# Mutating a minibinder against the Ecm29 N-terminal domain

The target is a proteasome component Ecm29 N-terminal domain-containing protein from Mesangiospermae.

Target sequence: MGPVILNGILKLLDGYSFSESDAAARETKNFCFQAIGLLAQRLPHLFRDKVDMAVRLFDALKMESQSLRLVIQEATNSLAAAYKGASTTVLVELETLLQNNCQAEQDEVRFCAMRWATSLFDLQHYPSRFICMLGVADSRLDIRYVFFSVSDCFS

Starting binder sequence: PSLEELLEELKRILNSVKNNKLSYEELERTLKAMKEITKQAWKAFNEIMANGEFTPEVKETFEEFFEVFFETAKEAKRRMDELDRQ

This is the structural model for those sequences.
Amino acid sequence: MGPVILNGILKLLDGYSFSESDAAARETKNFCFQAIGLLAQRLPHLFRDKVDMAVRLFDALKMESQSLRLVIQEATNSLAAAYKGASTTVLVELETLLQNNCQAEQDEVRFCAMRWATSLFDLQHYPSRFICMLGVADSRLDIRYVFFSVSDCFS
Amino acid sequence: PSLEELLEELKRILNSVKNNKLSYEELERTLKAMKEITKQAWKAFNEIMANGEFTPEVKETFEEFFEVFFETAKEAKRRMDELDRQ
Repeated sequence: MGPVILNGILKLLDGYSFSESDAAARETKNFCFQAIGLLAQRLPHLFRDKVDMAVRLFDALKMESQSLRLVIQEATNSLAAAYKGASTTVLVELETLLQNNCQAEQDEVRFCAMRWATSLFDLQHYPSRFICMLGVADSRLDIRYVFFSVSDCFS
Repeated sequence: PSLEELLEELKRILNSVKNNKLSYEELERTLKAMKEITKQAWKAFNEIMANGEFTPEVKETFEEFFEVFFETAKEAKRRMDELDRQ
């Protein structure tokens, strides 16, 4: 049941380009991202064995219209938890994805990637330390404050 | 640049933040320089791990790098907060 529902949602979403943001496209895309977030919460095994959905949601966060930003952020945050307990191979692929997105110009993408990294990886793990270093030196004050509290956990 | 060169650069930045009365704009440039040093250190880490060269000596250097970095960031934050109150 879960895989059939996910495939249907992805088929609907694949019917649109990123630039299609009229009212009907926006409503359908909003439903699809909400559903992905719910599936990630309820059926994490649908996502945990490959990085494909993580790649897709970070791309959507970068490229979809601003009107969808909140629902995509919420789906992306829900998906992060689904990768807890993922295999070492999947986690290595996620590290690469997150390293790239932690350097994104868009604040929403960068902050989301940084939160993922600190939630999924041990803070004794050097890539997590490097991500926290990027956070405490971020151009945005609110990002710096978040990562100063995370950095207190290193000692 | 080598990890040890990056560490020496970071120590110079720390000294500047502690001992010079940097403006808010100079502190913003300092944070940007620290981000670039971090990216270079991360690249060096990946190369060291790929080559199997992560010795105890390299580990100690990274641990010192992390300590100096976070001290520098805290000093910069303290000064920026002080300037914002003015």

All structures and binding effects described here are computed, and none has been measured.

## Step 1: A to L at position 41, K to L at position 74, M to V at position 80

Q: What do these hydrophobic replacements in the binder's second and third helices do?

A: The design comes out about level in the prediction, so the starting binder remains the parent. L41 rests against the target's F130, which alanine only grazed. However, L74 loses most of lysine's contact with the target's F148, and V80 gives up methionine's faint touch on the target's R144. The gains and losses may cancel.

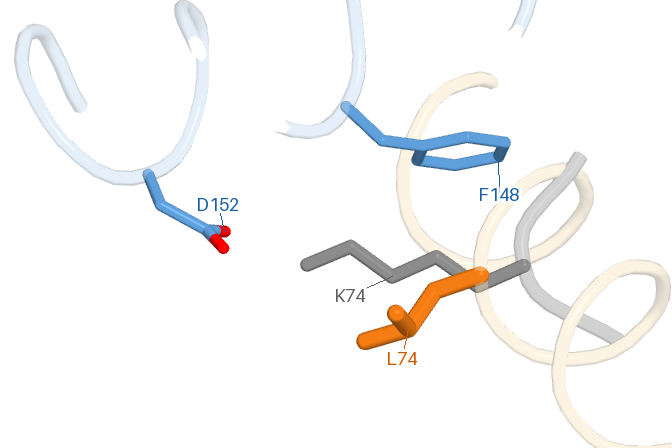
K to L at position 74 beside the target's F148 and D152, with the old side chain gray, the new one orange and target residues blue. Throughout, dashed lines are the polar contacts of just the one model drawn; some don't hold up in repeat predictions, and the text doesn't count them.

## Step 2: K to R at position 59

Q: Does it matter which positive side chain sits here in helix 3?

A: Predicted binding is essentially unchanged, and the parent stays. Both lysine and arginine only brush the target's Y126, so this position probably contributes little.

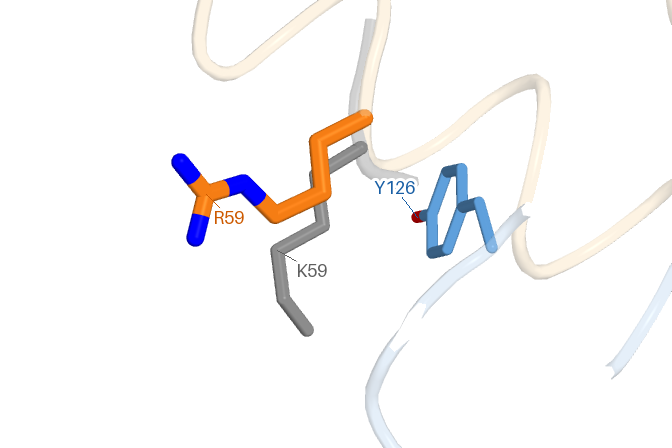
K to R at position 59, near the target's Y126.

## Step 3: L to Q at position 31, K to I at position 35, K to L at position 59

Q: How does the binder fare with a leucine turned polar and two lysines turned hydrophobic?

A: It is a poorer predicted binder, and the mutations are dropped. Q31 still lies against the target's A137 and R144, and L59 remains marginal. I35 keeps contact with A137 while removing a positive charge near the target's R110, which looks helpful. Elsewhere, though, the binder's T38 leaves the target's F130, and its D81 loses a hydrogen bond to the target's Y145. Those losses may matter, but no single mutation can be blamed.

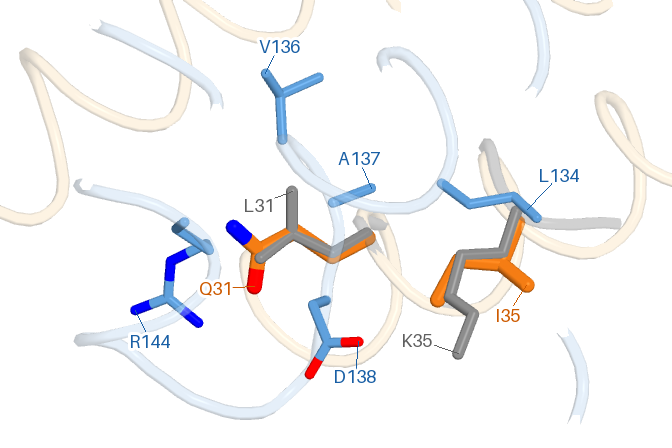
L to Q at position 31 and K to I at position 35, with the target's L134, V136, A137, D138 and R144.

## Step 4: K to A at position 77

Q: What happens when this helix 3 lysine is cut back to a methyl group?

A: The design comes out ahead in the prediction and becomes the parent. Lysine lay against the target's Y145 and F148, while alanine keeps only F148. Elsewhere, the binder's K39 gains a hydrogen bond to the target's Q103, and its E63 and F69 settle against the target's Y126 and F147. Other contacts disappear, including the binder's L31 with the target's R144. The benefit may come from a small shift in how the helices sit, since the local contacts do not explain it.

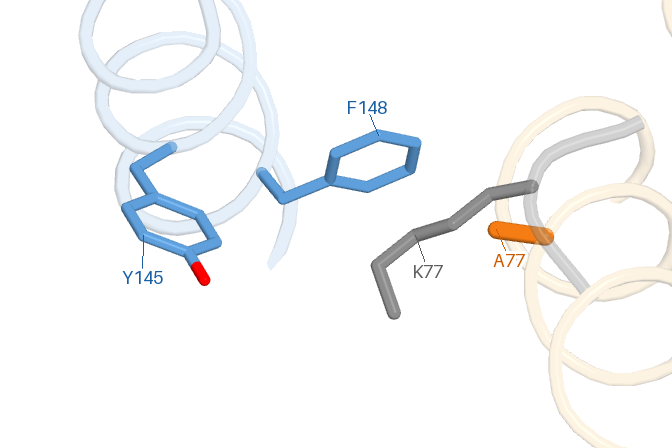
K to A at position 77, with the target's Y145 and F148.

## Step 5: K to R at position 39, F to W at position 45, F to L at position 62

Q: How does resizing these side chains in helices 2 and 3 play out?

A: This variant falls behind the parent in the prediction. R39 loses lysine's hydrogen bond to the target's Q103 and hardly reaches its L134. W45 keeps the same target partners as phenylalanine (Y126, P127 and F130), but L62 holds Y126 and lets go of F130. Either the lost bond or the thinner aromatic packing could be responsible.

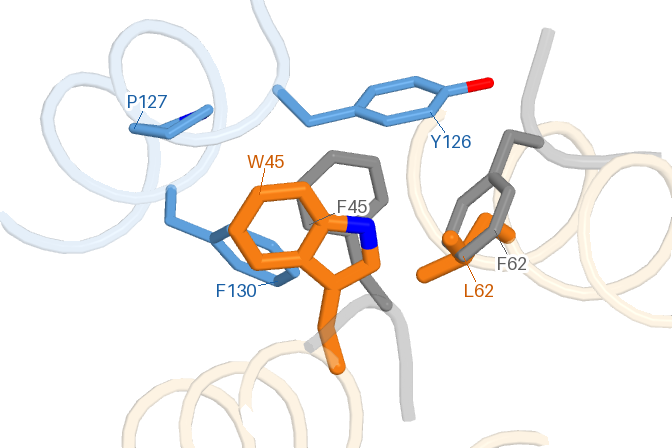
F to W at position 45 and F to L at position 62, with the target's Y126, P127 and F130.

## Step 6: F to V at position 54

Q: What does a smaller side chain do in the loop between helices 2 and 3?

A: The prediction hardly moves, and the parent is kept. Phenylalanine leaned on the target's Y126, whereas valine has no lasting contact with the target. That contact seems dispensable, perhaps because the binder's F45, F62 and F66 also surround Y126.

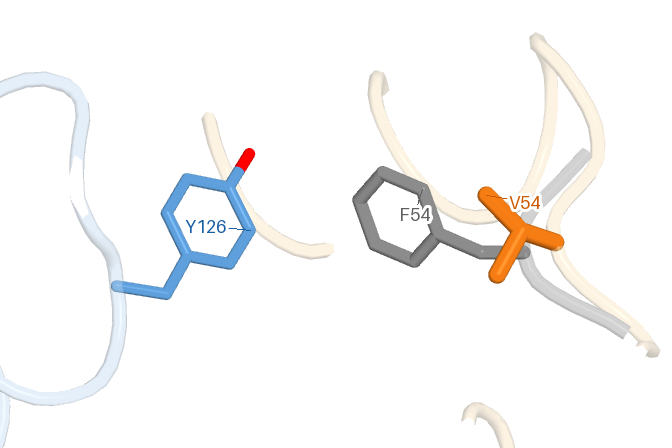
F to V at position 54, near the target's Y126.

## Step 7: W to F at position 42, F to Y at position 45, F to P at position 66

Q: What comes of two aromatic swaps in helix 2 and a proline in helix 3?

A: The result is a far poorer predicted binder, and it is set aside. F42 keeps most of tryptophan's target partners, trading C102 for P127, and Y45 retains its neighbors. The larger change is at 66, where phenylalanine touched the target's Y126, R129, F130 and M133, and proline reaches only M133. Proline also lacks the backbone NH needed for helical hydrogen bonding. That makes it the likeliest cause, although it is not tested alone.

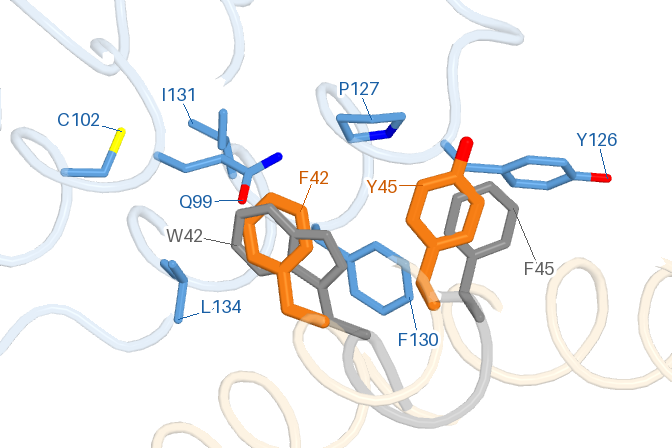
W to F at position 42 and F to Y at position 45, with the target's Q99, C102, Y126, P127, F130, I131 and L134.

## Step 8: K to R at position 74

Q: How does arginine compare with lysine at this helix 3 site?

A: The two finish about even in the prediction, so lysine stays. It lies against the target's F148 and hydrogen bonds to its S155, while arginine only skims the target's F148 and S151. The lysine contacts apparently count for little.

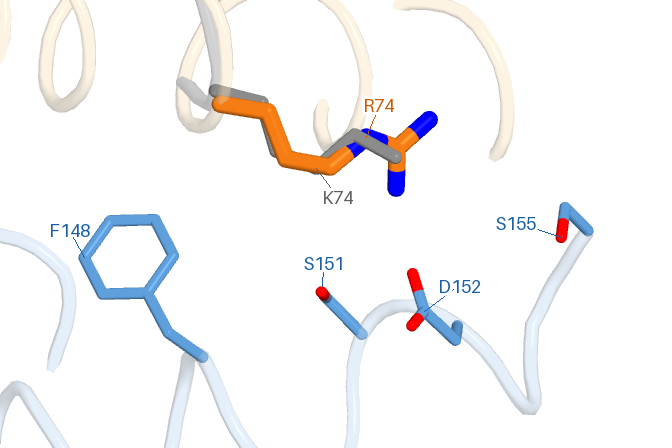
K to R at position 74, with the target's F148, S151, D152 and S155.

## Step 9: W to Y at position 42

Q: What if tyrosine takes tryptophan's place in helix 2?

A: Tyrosine comes out behind in the prediction and is not kept. It holds the target's Q99 and F130 and picks up P127, but loses C102, I131 and L134. This patch is largely hydrophobic, so a ring tipped with a polar hydroxyl may have trouble settling into it.

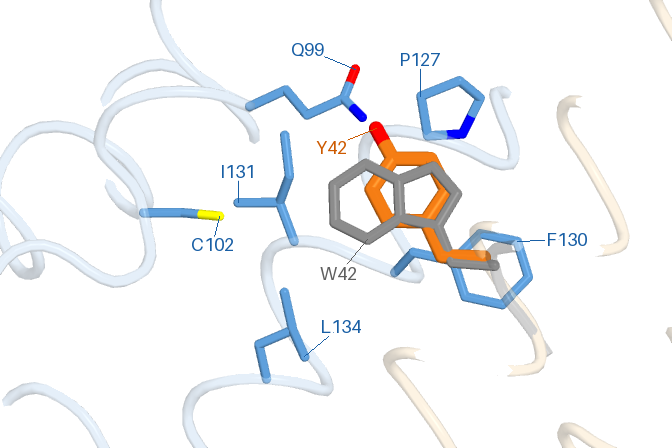
W to Y at position 42, with the target's Q99, C102, P127, F130, I131 and L134.

## Step 10: E to A at position 25, W to F at position 42, A to K at position 77

Q: What happens when helix 2 loses a charge and takes a smaller ring, while lysine returns to helix 3?

A: This combination is a better predicted binder and becomes the new parent. Position 25 has no stable target contact before or after, and position 77 touches the target's F148 either way. F42 sits against the target's Q99, P127, F130 and I131, giving up C102 and L134. Unlike tyrosine, it keeps I131 and brings no hydroxyl to the patch.

The binder's K35 also gains a salt bridge to the target's D138, despite nearing the positive R110, while the binder's K39 loses its hydrogen bond to the target's Q103. F42 plausibly contributes to the gain, but the credit belongs to the set.

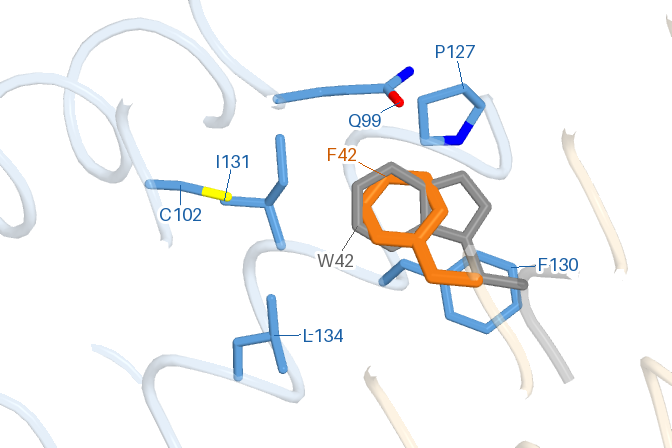
W to F at position 42, with the target's Q99, C102, P127, F130, I131 and L134.

## Step 11: Y to F at position 24, A to S at position 73, K to P at position 74

Q: What follows from removing a hydroxyl in helix 2 and putting serine and proline in helix 3?

A: The design trails the parent in the prediction and is dropped. F24 loses tyrosine's slight touch on the target's R144. Alanine at 73 sat against the target's F148, but serine only brushes its V136, and P74 loses lysine's light contacts. A polar group facing a hydrophobic surface could hurt, as could a proline within the helix.

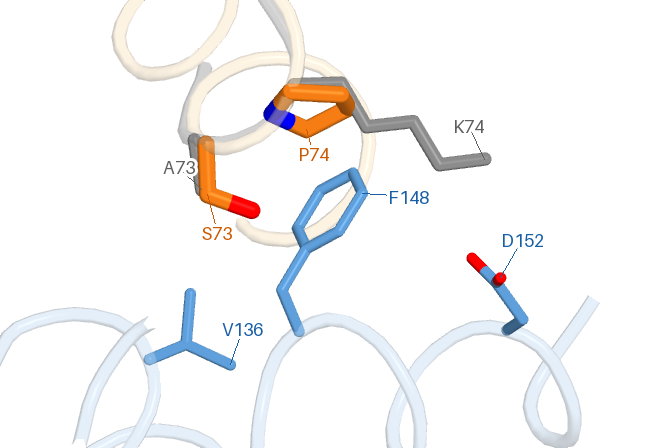
A to S at position 73 and K to P at position 74, with the target's V136, F148 and D152.

## Step 12: F to I at position 45, K to Q at position 59, K to S at position 77

Q: How does the binder respond to giving up a ring and two positive charges?

A: It lands far behind in the prediction, so the parent stands. I45 keeps the target's Y126 and F130 but loses P127, and the binder's neighboring F42 slips off the target's P127 and I131. Q59 loses a marginal contact, while S77 adds a hydrogen bond to the target's R144. Loosened packing around 42 and 45 is the most plausible cause, though the mutations are not separated.

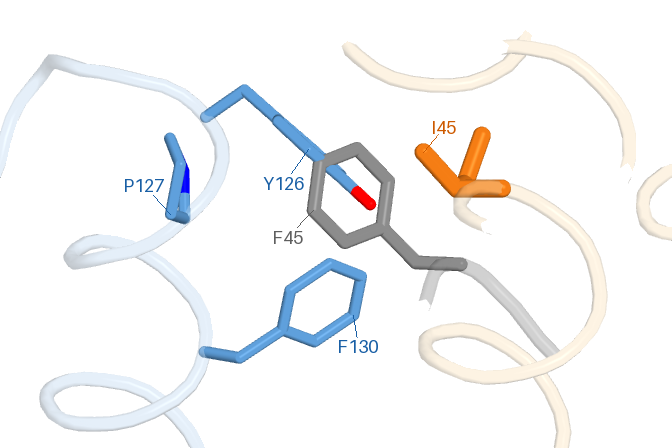
F to I at position 45, with the target's Y126, P127 and F130.

## Step 13: A to L at position 73

Q: What does a larger hydrophobic side chain do here in helix 3?

A: Leucine makes a much poorer predicted binder, and alanine stays. L73 keeps the target's F148 and adds its V136, but the binder's F69 loses the target's A137. The contacts alone do not explain so large a drop. The space may be tight enough that extra bulk displaces the helix.

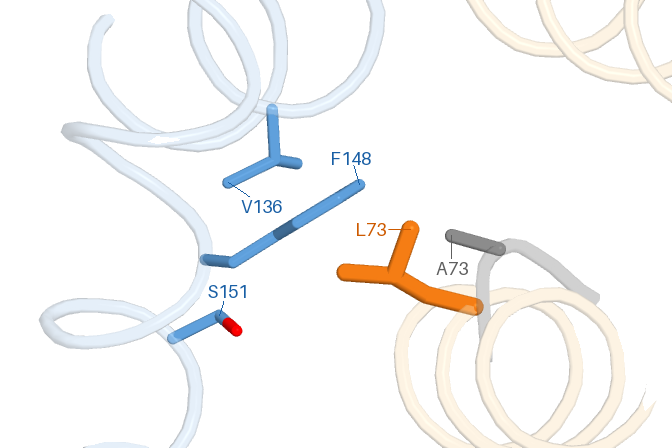
A to L at position 73, with the target's V136, F148 and S151.

## Step 14: K to R at position 35, A to G at position 41, N to D at position 46

Q: What do these swaps along helix 2 add up to?

A: Together they come out behind in the prediction and are discarded. R35 exchanges lysine's salt bridge with the target's D138 for a hydrogen bond to the backbone of A137. G41 loses most of alanine's contact with the target's F130, and D46 loses asparagine's hydrogen bond to the target's Q99. Glycine also tends to destabilize helices, so any of the three could contribute.

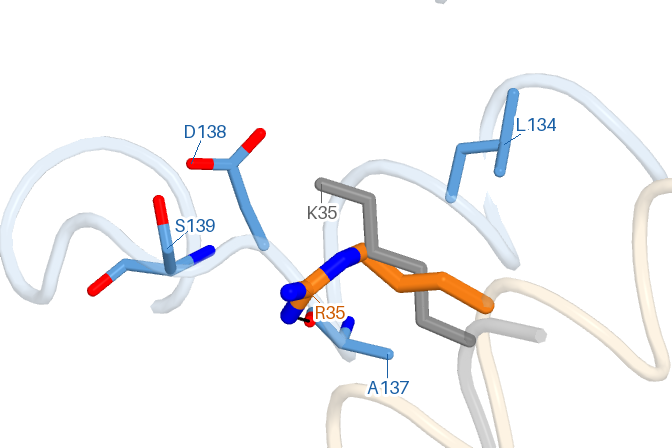
K to R at position 35, with the target's L134, A137, D138 and S139.

## Step 15: F to L at position 65

Q: What changes when leucine replaces this helix 3 ring?

A: Predicted binding stays about the same, as does the parent. Phenylalanine rests on the target's M133, which leucine only grazes. The binder's T38, F66, F69 and F70 also cover M133, which may make this contact expendable.

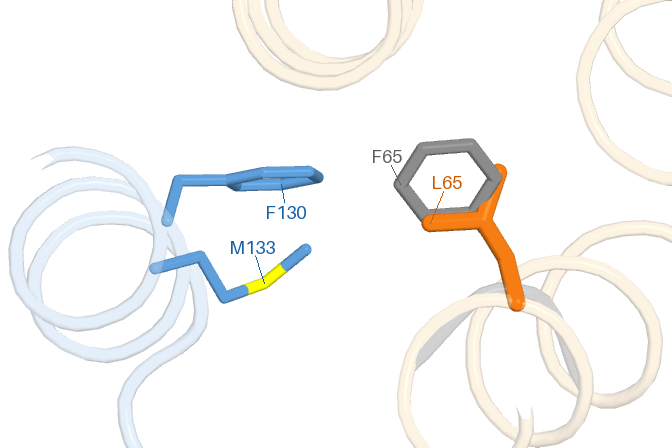
F to L at position 65, with the target's F130 and M133.

## Step 16: F to D at position 66

Q: How does a negative charge compare with a ring at this helix 3 position?

A: Aspartate gives a poorer predicted binder and is not carried forward. It forms a salt bridge with the target's R129 and still touches M133, but abandons Y126 and F130. Meanwhile, the binder's E63 loses its own bridge to R129. The mutation seems to sacrifice aromatic packing merely to relocate a charge pair.

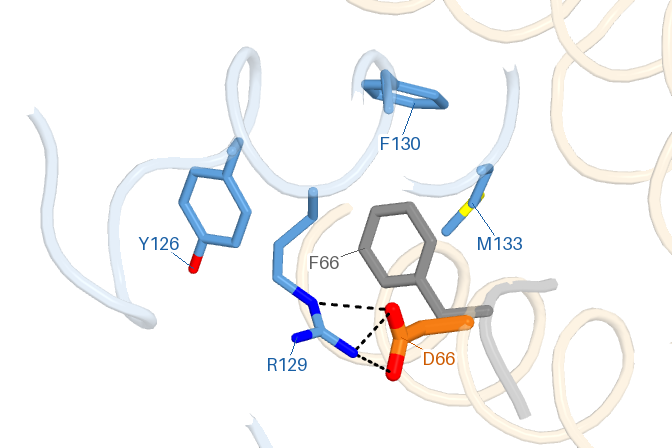
F to D at position 66, with the target's Y126, R129, F130 and M133.

## Step 17: K to S at position 39, F to V at position 42, F to I at position 65

Q: What happens when all three of these helix side chains shrink?

A: The design drops far behind in the prediction, and the parent is retained. S39 hydrogen bonds to the target's Q103, where lysine simply rested. I65 hardly reaches the target's M133, much like the tolerated leucine. V42 keeps only the target's F130, losing Q99, P127 and I131. Valine is probably too short for this patch, though its effect is not isolated.

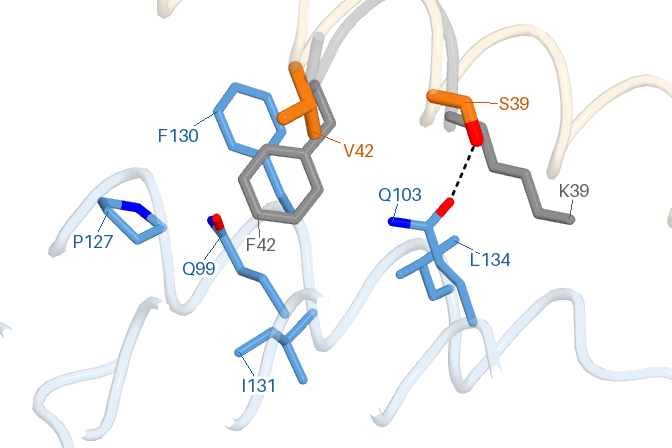
F to V at position 42 and K to S at position 39, with the target's Q99, Q103, P127, F130, I131 and L134.

## The final design

The best design overall comes from step 10 and is a far better predicted binder than the start. Because position 77 has returned to lysine, it differs only by E to A at position 25 and W to F at position 42.

Final binder sequence: PSLEELLEELKRILNSVKNNKLSYAELERTLKAMKEITKQAFKAFNEIMANGEFTPEVKETFEEFFEVFFETAKEAKRRMDELDRQ

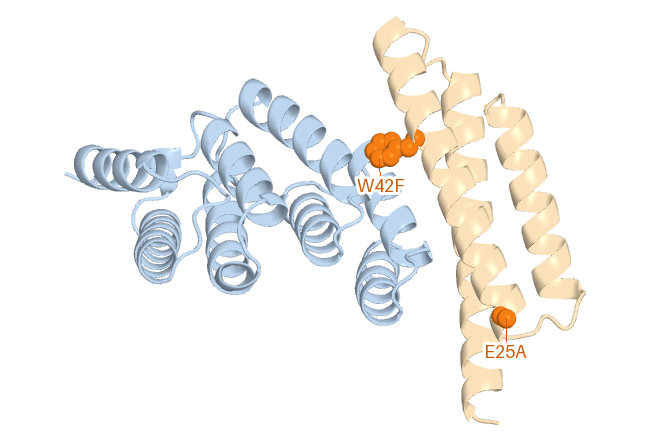
The final complex, with the target pale blue, the binder pale orange and the side chains that differ from the start as orange spheres.

## What this target wants from a binder

The predictions favor aromatic packing against the target's Y126, P127, F130, I131 and M133, supplied mainly by the binder's F42, F45, F62 and F66, with T38, F69 and F70 extending the cover over M133. At 42, the best design has phenylalanine, while tyrosine falls behind tryptophan. Phenylalanine beats aspartate at 66, and every combination that replaces it at 45 or 62 loses ground.

Near the target's F148, the predictions favor a small alanine at binder position 73. Alanine also helps at 77 when tested alone, although the best design has lysine there. Around the hydrophobic center, the modelled binder pairs K35, N46 and E63 with the target's D138, Q99 and R129, respectively. Binder positions 54, 59, 65 and 74 tolerate conservative changes.

The predictions argue against bulk at 73, charge at 66 and, less directly, small side chains at 42 or proline within helix 3. An added hydrogen bond or salt bridge does not rescue any design here that also gives up central aromatic packing.